The target was the fibronectin type-III domain of the human E3 ubiquitin-protein ligase TRIM9.

Target sequence: VPATPILQLEECCTHNNSATLSWKQPPLSTVPADGYILELDDGNGGQFREVYVGKETMCTVDGLHFNSTYNARVKAFNKTGVSPYSKTLVLQTSEV

Starting nanobody, numbered sequentially along the chain: EVQLVESGGGLVQPGGSLRLSCAASGFTKDISFMGWFRQAPGQEREFVALILIRTGGTDYSDSARGRFTISRDNAKNTVYLQMNSLKPEDTGVYFCAAVLRTSDSDAAGYFYWGQGTQVTVSS

Structure prediction before any mutation:
């Protein structure tokens, strides 16, 4: 399976109704991923939902509530399977 | 028991089309995503396409994008791969794959695989 990606928040590009998240494989990984699946919950401890699938390593998620907390996680896949999820990242949208 | 059964392979001329099917049965948990990989002789198995079963989101390899379309019929637990504009380079065994949804976020997931269906594109 691919190595578990490392998920980060791009705070410079995160606003009151959107968040920009990026991820990468760990530094010593030599096994390429065929793609990634990014998930976000709705901020109320509910179900995670898939908000991105593809080969890119960055995604801006729009339509978020301002001044709200969200949890995000990401996993990678390739021909051998699917990685565990990244450490859950907690993000906060701004108020104004 | 858990089974993935592919069908629809065959011999086709360059520029032709084929539609592959993969029916899933015997799963006790919901499937997270299904997809297709292919393997030419002497090559490693490579990603072709995947579809998220719950949302319908799709991803394609660079070689498949624009020519292949993956779709789903959740009532039948079946996914399809419509392959258009086939090239000799698309020749290989096409394997259906599935990954179950898991409650254990710390665990790796493994594919369940079908037996494969042969696609041959030759002039």
């Amino acid at each position: 399976v691919p190595a578990t990606p490392i998920l980060q928040l791009e705070e410079c590009c995160t606003h009151n109704n959107s968040a920009t998240l990026s991820w990468k494989q760990p530094p010593l990984s030599t096994v390429p991923a065929d793609g990634y699946i990014l998930e976000l919950d709705d901020g109320n401890g509910g179900q995670f939902r898939e908000v991105y699938v593809g080969k890119e390593t960055m995604c801006t998620v729009d339509g978020l509530h301002f001044n709200s907390t969200y949890n995000a996680r990401v996993k990678a896949f390739n021909k051998t399977g699917v990685s565990p999820y990244s450490k859950t990242l907690v993000l906060q949208t701004s108020e104004v | 028991e858990v089974q993935l059964v592919e069908s629809g392979g065959g011999l086709v001329q360059p520029g032709g089309s084929l539609r592959l099917s993969c029916a899933a049965s015997g799963f006790t948990k919901d499937i997270s995503f299904m997809g297709w990989f292919r393997q030419a002789p002497g090559q490693e198995r490579e990603f072709v396409a995947l579809i998220l079963i719950r949302t319908g989101g799709t991803d394609y390899s660079d070689s498949a994008r624009g020519r292949f379309t993956i779709s789903r019929d959740n009532a039948k637990n079946t996914v399809y791969l419509q392959m258009n504009s086939l090239k000799p380079e698309d020749t290989g065994v096409y394997f259906c794959a599935a990954v179950l949804r898991t409650s254990d976020s710390d665990a790796a997931g493994y594919f369940y695989w079908g037996q494969g269906t042969q696609v041959t594109v030759s002039s």

Nothing was measured at the bench; every structure and binding outcome here was a computational prediction.

The first variant, with the starting nanobody as the template, was Leu50→Thr + Leu52→Gln in CDR2. Leu50 had rested on target Phe77, and Leu52 on target Ile37, Glu50 and Val53. What the pair did to predicted binding was weaken it severely. No reliable pose emerged, and the swaps were dropped. Two polar side chains probably made a poor cover for this largely hydrophobic patch.

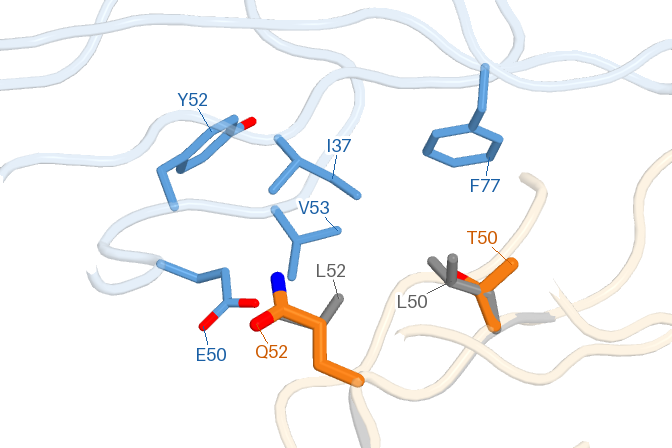
Leu50→Thr + Leu52→Gln laid onto the template's pose, with old side chains gray, new ones orange, and target residues including Ile37, Val53 and Phe77 blue. Dashes in these pictures mark polar contacts in a single prediction; a bond that most other predictions lack is treated as absent in the text.

Phe33→Tyr + Tyr110→Phe added a hydroxyl in CDR1 and removed one in CDR3. Phe33 had touched target Ile37 and Val82, and Tyr110 target Val1. The predicted effect was much weaker binding, so the template stood. The complex could not be modelled with confidence. A hydroxyl beside two aliphatic residues may have been costly to bury, though neither swap was tested alone.

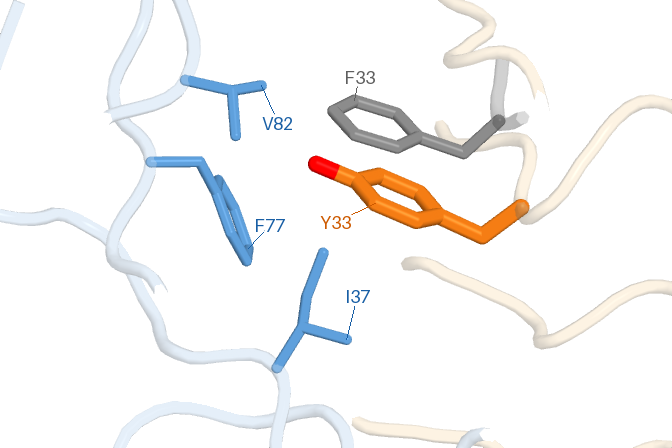
Phe33→Tyr beside target Ile37, Phe77 and Val82.

Gly109→Ala + Phe111→Trp enlarged two CDR3 residues. Gly109 had shared a backbone hydrogen bond with target Val82, while Phe111 lay on the target loop of Lys79, Thr80 and Gly81. With both in place, the binder was predicted to fall far short of the template, and the pair was discarded. Without a dependable pose, there were no contacts to show which swap was responsible.

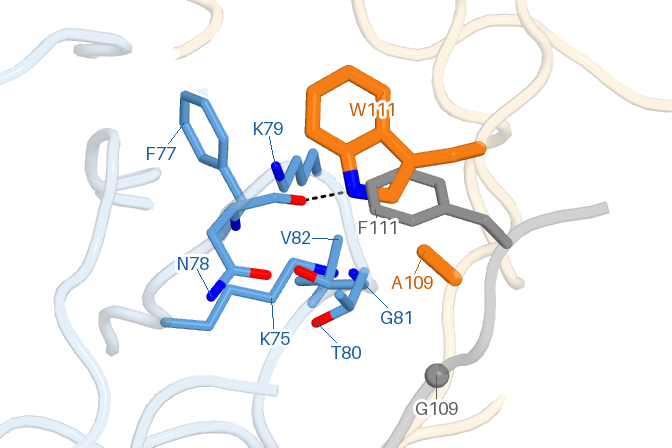
Gly109→Ala + Phe111→Trp along the target stretch from Phe77 to Val82.

Phe33→Leu + Gly109→Lys replaced the ring that met target Ile37 and Val82, and added a charged side chain to the backbone bonded to Val82. Computed binding came out far weaker than for the template, which was retained. The binder had no convincing placement. Lost ring packing or a poorly accommodated lysine could each have contributed.

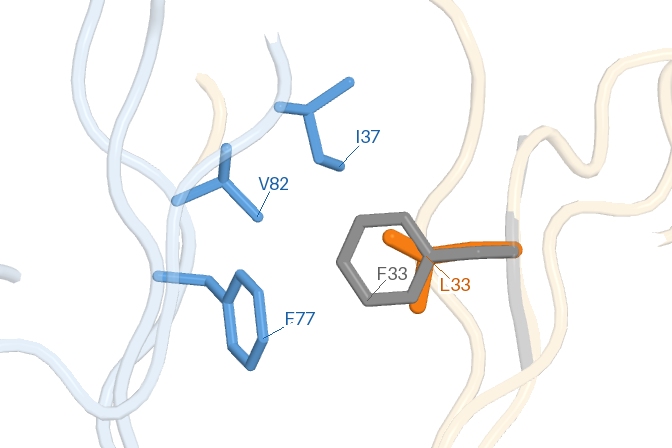
Phe33→Leu laid onto the template's pose, near target Ile37, Phe77 and Val82.

Ser32→Arg changed a CDR1 residue that had only grazed target Lys75. With this swap, the binder was expected to bind much less tightly, and serine stayed. No trustworthy pose was found, but a long cation beside a lysine plausibly brought repulsion or crowding.

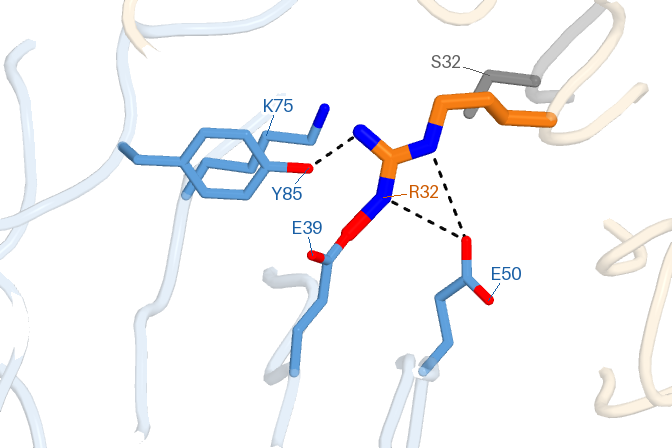
Ser32→Arg among target Glu39, Glu50, Lys75 and Tyr85.

Thr55→Ser + Val99→Ile removed a methyl group in CDR2 and added one in CDR3. Thr55 had brushed target Glu50, and Val99 had leaned on target Val82. What these swaps did to modelled binding was strengthen it, and the variant became the template. Ser55 still scarcely reached Glu50, whereas Ile99 now covered target Gly81 as well as Val82. That extra packing was a plausible reason, although the swaps were not separated.

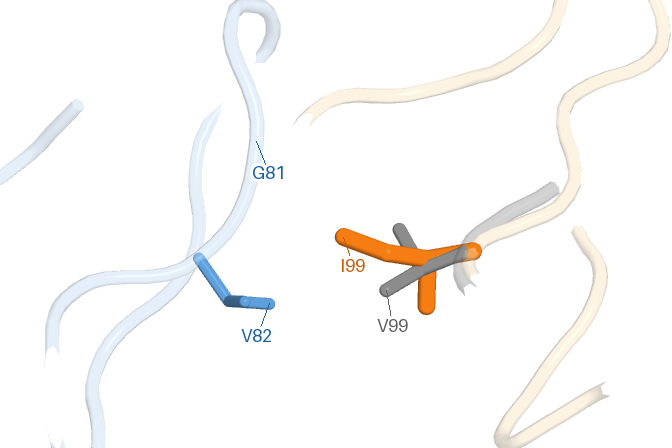
Val99→Ile next to target Gly81 and Val82.

Asp106→Met removed a charge from a CDR3 position in glancing contact with target Pro84. The predicted effect was binding neither stronger nor weaker, and the swap was not kept. Methionine made the same marginal contact, so its hydrophobic side chain apparently found little to bury against.

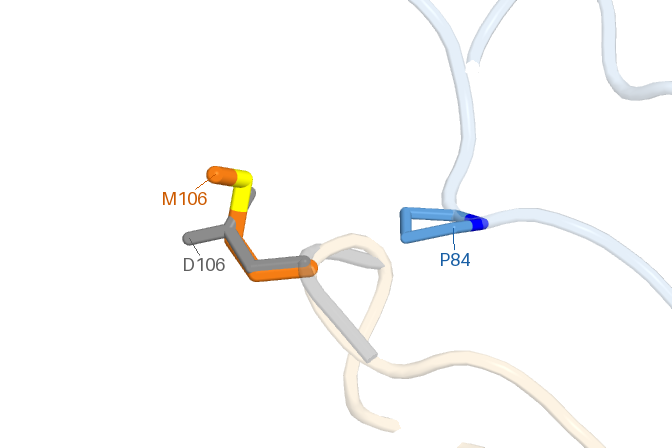
Asp106→Met near target Pro84.

Phe111→Asn put a small amide in place of the ring lying over target Lys79, Thr80 and Gly81. With it in place, the binder was predicted to underperform the template badly, and phenylalanine was retained. The binding arrangement became uncertain. As a lone swap, it suggested that this target loop needed a broad surface against it, which asparagine could not supply.

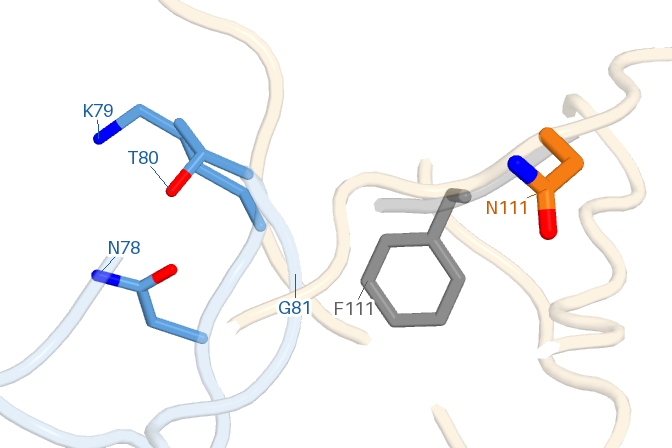
Phe111→Asn at the target loop from Asn78 to Gly81.

Ala108→Leu + Phe111→Ser changed the same ring, along with a CDR3 alanine nestled against target Val1 and Pro84. Predicted binding came out far weaker than for the template, and neither swap was kept. No pose was credible. Losing the ring again could have been enough, so the result said little about leucine at 108.

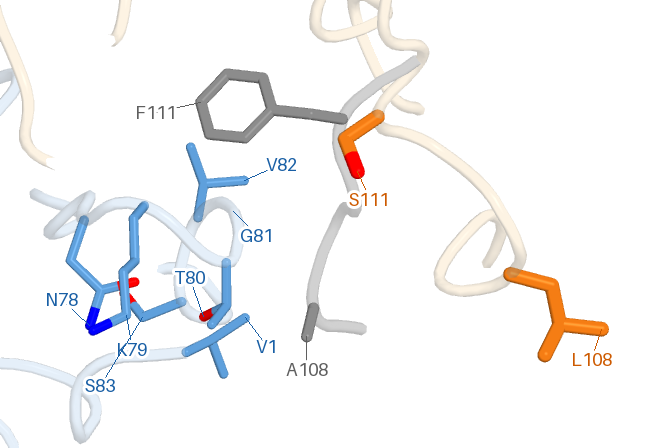
Ala108→Leu + Phe111→Ser laid onto the template's pose, with target Val1 and Asn78 through Ser83.

Ser105→Pro + Gly109→Gln altered two CDR3 residues that paired backbone to backbone with the target: Ser105 with Tyr85, which it also lay against, and Gly109 with Val82. With these swaps, the binder was expected to bind more tightly, and it became the template. All those contacts survived. Binder Glu44 gained packing against target Lys79, while Ile99 lost target Gly81 and binder Arg101 lost a salt bridge to target Glu50. The contacts did not readily explain the gain. Adding proline and removing glycine both restrict a backbone, so the loop may have been held closer to its bound shape.

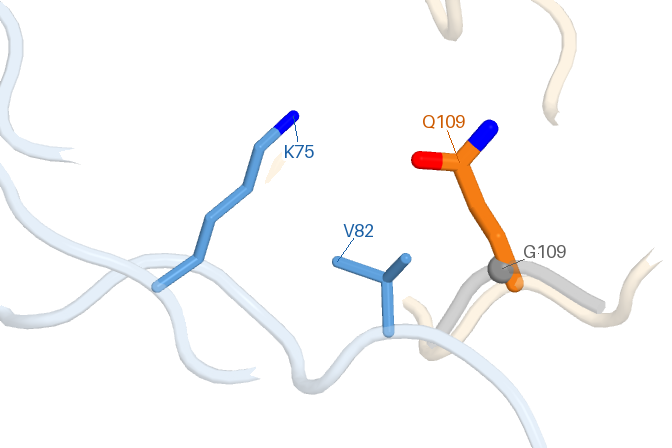
Gly109→Gln with target Lys75 and Val82.

Phe111→Trp was then tried alone, at the ring covering target Lys79, Thr80 and Gly81. What it did to predicted binding was strengthen it, and it was carried forward. Trp111 lay on Thr80 and Gly81 and hydrogen-bonded to the backbone of target Asn78. Binder Tyr110 gained target Thr80, while Leu50 lost a contact with target Val53. The indole probably helped by combining a flat face with an NH donor. Its earlier failure alongside Gly109→Ala therefore seemed to reflect the alanine or the older template.

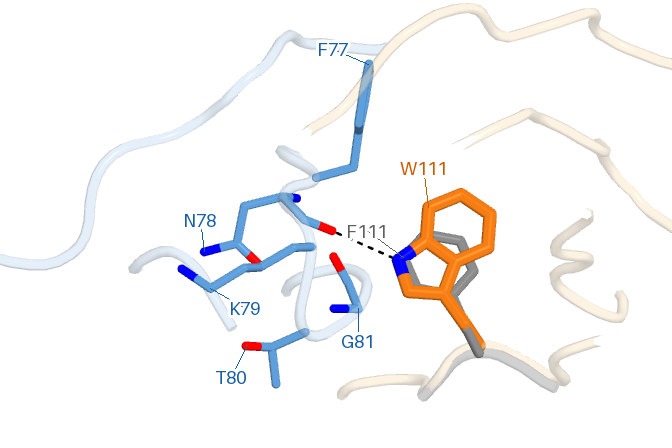
Phe111→Trp beside target Phe77 through Gly81.

Leu50→Tyr + Ala107→Val + Gln109→Ile came next. Leu50 had met target Phe77, Ala107 had skimmed target Ser83 and Pro84, and Gln109 held the backbone bond to target Val82. The expected effect was far weaker binding, and the template was unchanged. No reliable complex was obtained. Tyrosine might have crowded Phe77, or the two β-branched residues might have strained CDR3.

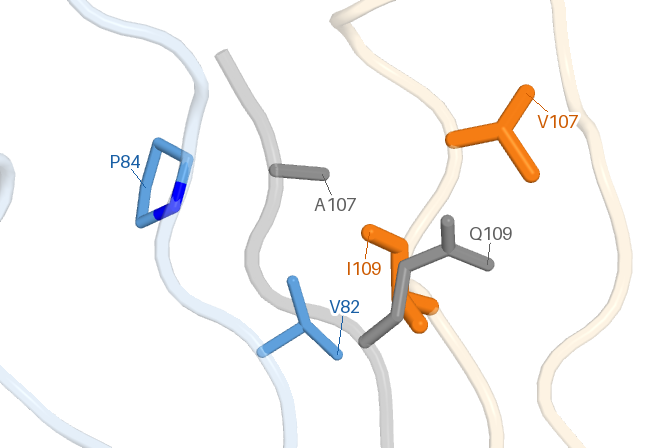
Ala107→Val + Gln109→Ile laid onto the template's pose, by target Val82 and Pro84.

Gln109→Arg + Tyr110→Lys + Trp111→Phe rewrote three neighbors. Gln109 had bonded to target Val82, Tyr110 had touched target Val1 and Thr80, and Trp111 had engaged target Asn78, Thr80 and Gly81. With these in place, the modelled binder greatly underperformed the template and was set aside. Arg109 kept the backbone bond and spread over target Val82, Ser83 and Pro84, but Lys110 hardly reached Thr80, and Phe111 covered the loop without bonding to Asn78. The lost aromatic packing and hydrogen bond may have outweighed anything arginine added.

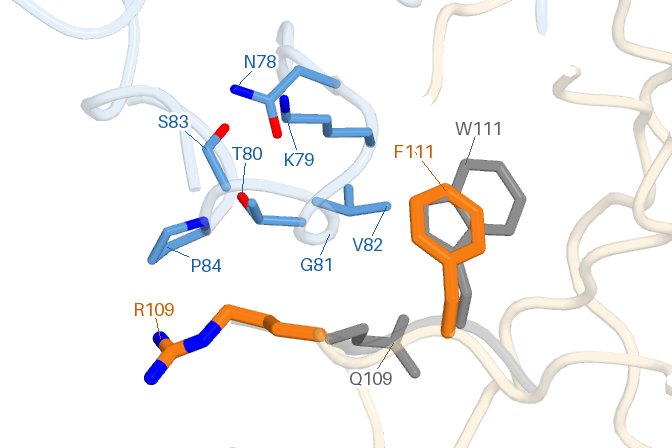
Gln109→Arg + Trp111→Phe along target Asn78 through Pro84.

Asp30→Ser + Phe33→Ile + Gly57→Leu spanned CDR1 and CDR2. Asp30 had no consistent target contact, Phe33 sat on target Ile37 and Val82, and Gly57 just reached target Val53. Computed binding came out stronger than for the template, and all three swaps were adopted. Ser30 remained unengaged, and Ile33 touched its partners only lightly. Leu57, however, lay along target Glu50, Val51 and Tyr52, and binder Ser55 now packed against Glu50 and hydrogen-bonded to it, including through backbone. A closer fit of CDR2 to this strand was the likeliest explanation, though no swap was isolated.

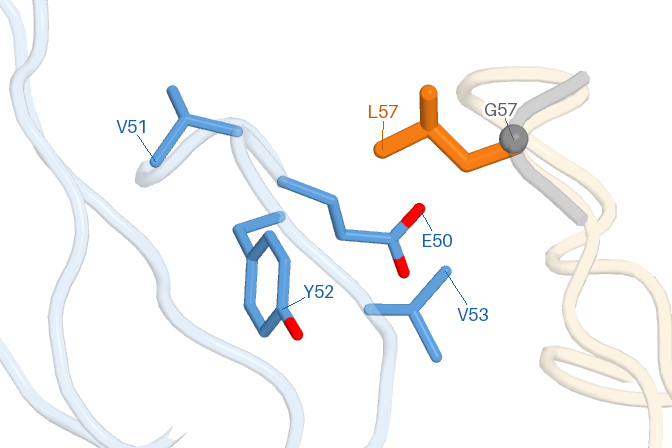
Gly57→Leu beside target Glu50, Val51, Tyr52 and Val53.

Leu52→Lys introduced a charge where leucine had contacted target Ile37, Glu50 and Val53. The binder was expected to bind far less tightly, so leucine stayed. Lys52 still touched Ile37 and formed a salt bridge with Glu50, but it lost Val53 and came near the like charge of target Lys75. Binder Ser55 also lost its backbone hydrogen bond with Glu50. The new ion pair apparently could not repay these costs.

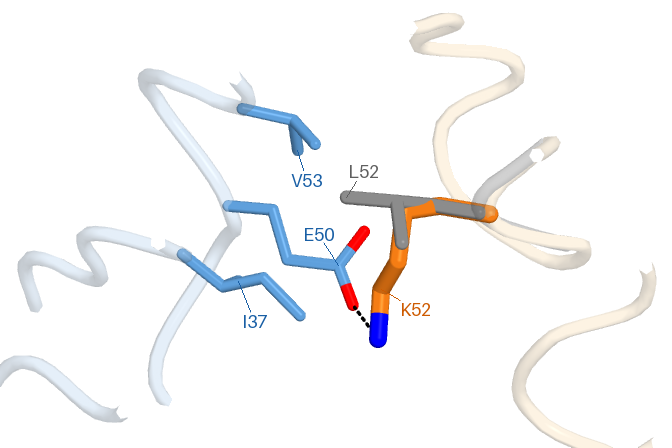
Leu52→Lys among target Ile37, Glu50 and Val53.

Asp59→Phe + Asp106→Ser removed two acids, the first resting on target Val53 and the second at the fringe of target Pro84. What the pair did to predicted binding was leave it about as it was, and the template stood. Phe59 reached target Val53, Gly54, Lys55 and Phe77, while Ser106 stayed peripheral. The wider contact brought no evident benefit, perhaps because it cost a negative charge near Lys55.

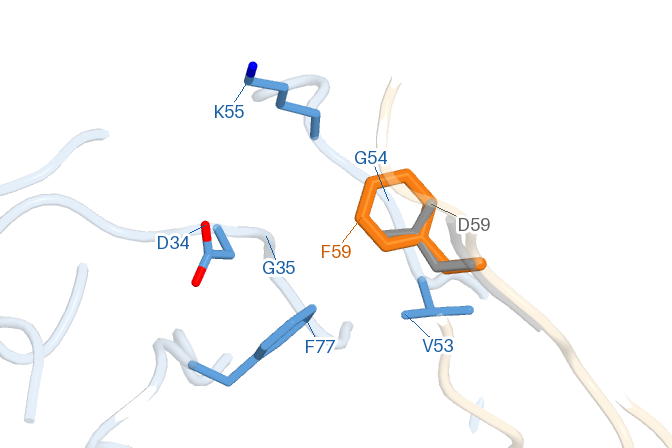
Asp59→Phe with target Val53, Gly54, Lys55 and Phe77.

Pro105→Leu + Trp111→Asn changed the proline bonded to and stacked against target Tyr85, and the tryptophan holding target Asn78 through Gly81. The computed effect was much weaker binding, and both swaps were rejected. Leu105 left Tyr85 and only brushed target Pro84, and Asn111 had no lasting contact. In the binder framework, Phe37 lost target Asn78, and Phe47 lost target Asp34 and Phe77. New contacts joined binder Arg54, Ile99 and Asp104 to target Phe48, Gly81 and Arg73, respectively, suggesting that the binder had shifted without its CDR3 anchors.

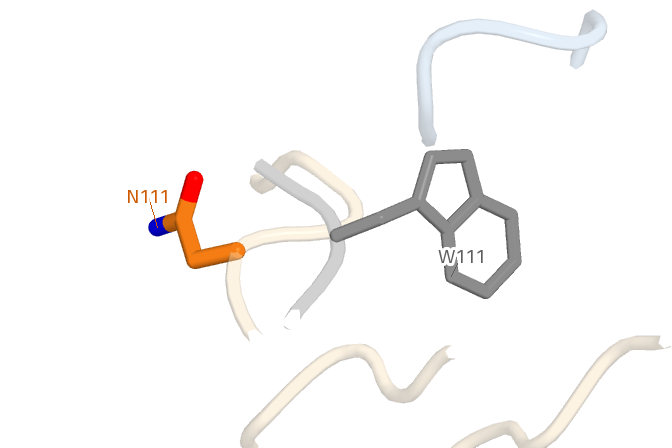
Trp111→Asn, with the old binder laid onto the new pose.

Leu52→Tyr placed a ring at the position touching target Ile37, Glu50 and Val53. With it in place, the binder was predicted to underperform the template, though less severely than with lysine, and it was not kept. Binder Tyr52 retained all these partners, but binder Ser55 lost its packing and backbone bond with Glu50, and Leu57 lost target Val51. The larger side chain probably propped its CDR2 neighbors away from the strand.

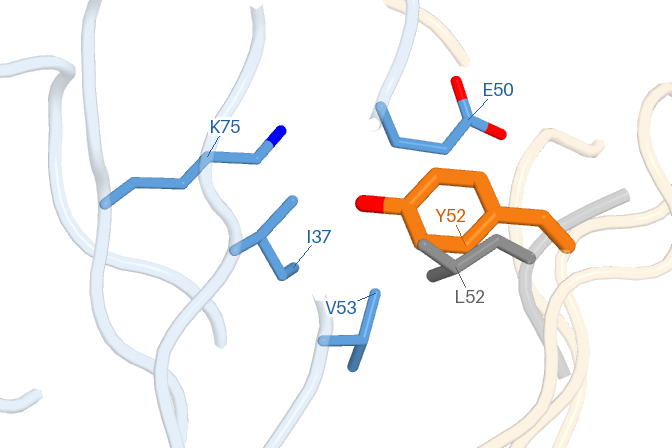
Leu52→Tyr among target Ile37, Glu50, Val53 and Lys75.

Leu50→Phe + Pro105→Leu changed the residues set against target Phe77 and Tyr85, respectively. Modelled binding came out far weaker than for the template, which was retained. Phe50 touched target Val53 as well as Phe77, and Leu105 kept both the packing and the backbone bond with Tyr85, so the contacts did not explain the loss. Crowding at 50 or a looser CDR3 remained possible causes.

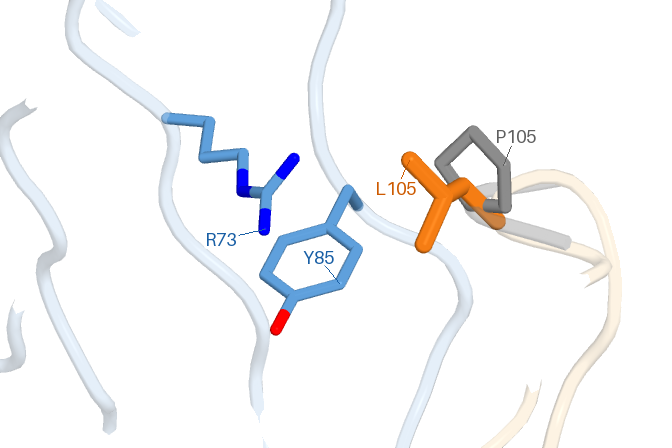
Pro105→Leu near target Arg73 and Tyr85.

The best design overall carried Asp30→Ser + Phe33→Ile + Thr55→Ser + Gly57→Leu + Val99→Ile + Ser105→Pro + Gly109→Gln + Phe111→Trp. It was predicted to bind far better than the starting nanobody, with a confidently modelled interface.

Final sequence: EVQLVESGGGLVQPGGSLRLSCAASGFTKSISIMGWFRQAPGQEREFVALILIRSGLTDYSDSARGRFTISRDNAKNTVYLQMNSLKPEDTGVYFCAAILRTSDPDAAQYWYWGQGTQVTVSS

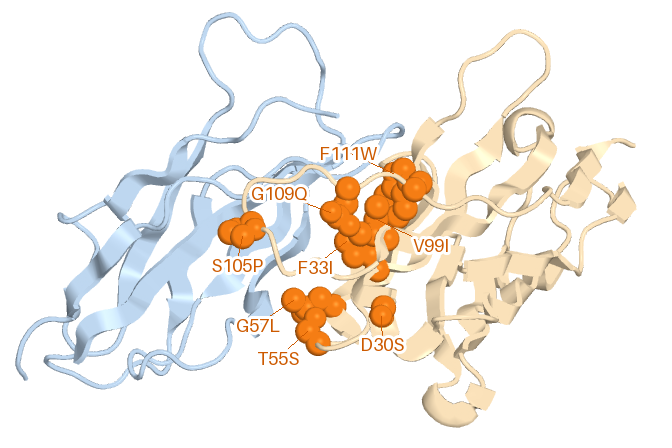
The whole final complex, with the target pale blue, the binder pale orange, and side chains that differ from the start as orange spheres.

The predictions favored a binder whose CDR3 followed the target loop from Asn78 to Tyr85. Binder position 111 needed an aromatic ring, best of those tried a tryptophan that could also bond to the Asn78 backbone. Pro105 and Gln109, favored as a pair, kept backbone bonds to target Tyr85 and Val82, supported by packing from Ile99, Ala108 and Tyr110. From the binder framework, Phe37 covered target Asn78 and Lys79, Phe47 covered Asp34 and Phe77, and Glu44 and Asp62 formed salt bridges with target Lys79 and Lys55.

Against the target's strands, the predictions favored medium-sized aliphatic side chains in CDR2: Leu50 on Phe77, Leu52 on Ile37, Glu50 and Val53, and Leu57 along Glu50 to Tyr52, with a small Ser55 hydrogen-bonding to Glu50. They disfavored lysine or tyrosine at binder position 52, arginine at 32 and small polar residues at 111. Replacements of Leu50, Pro105 or Tyr110 also fared poorly, but were seen only in combinations. Changes at 106 and a larger ring at 59 offered no predicted gain, and added contacts alone were an unreliable sign of a better design.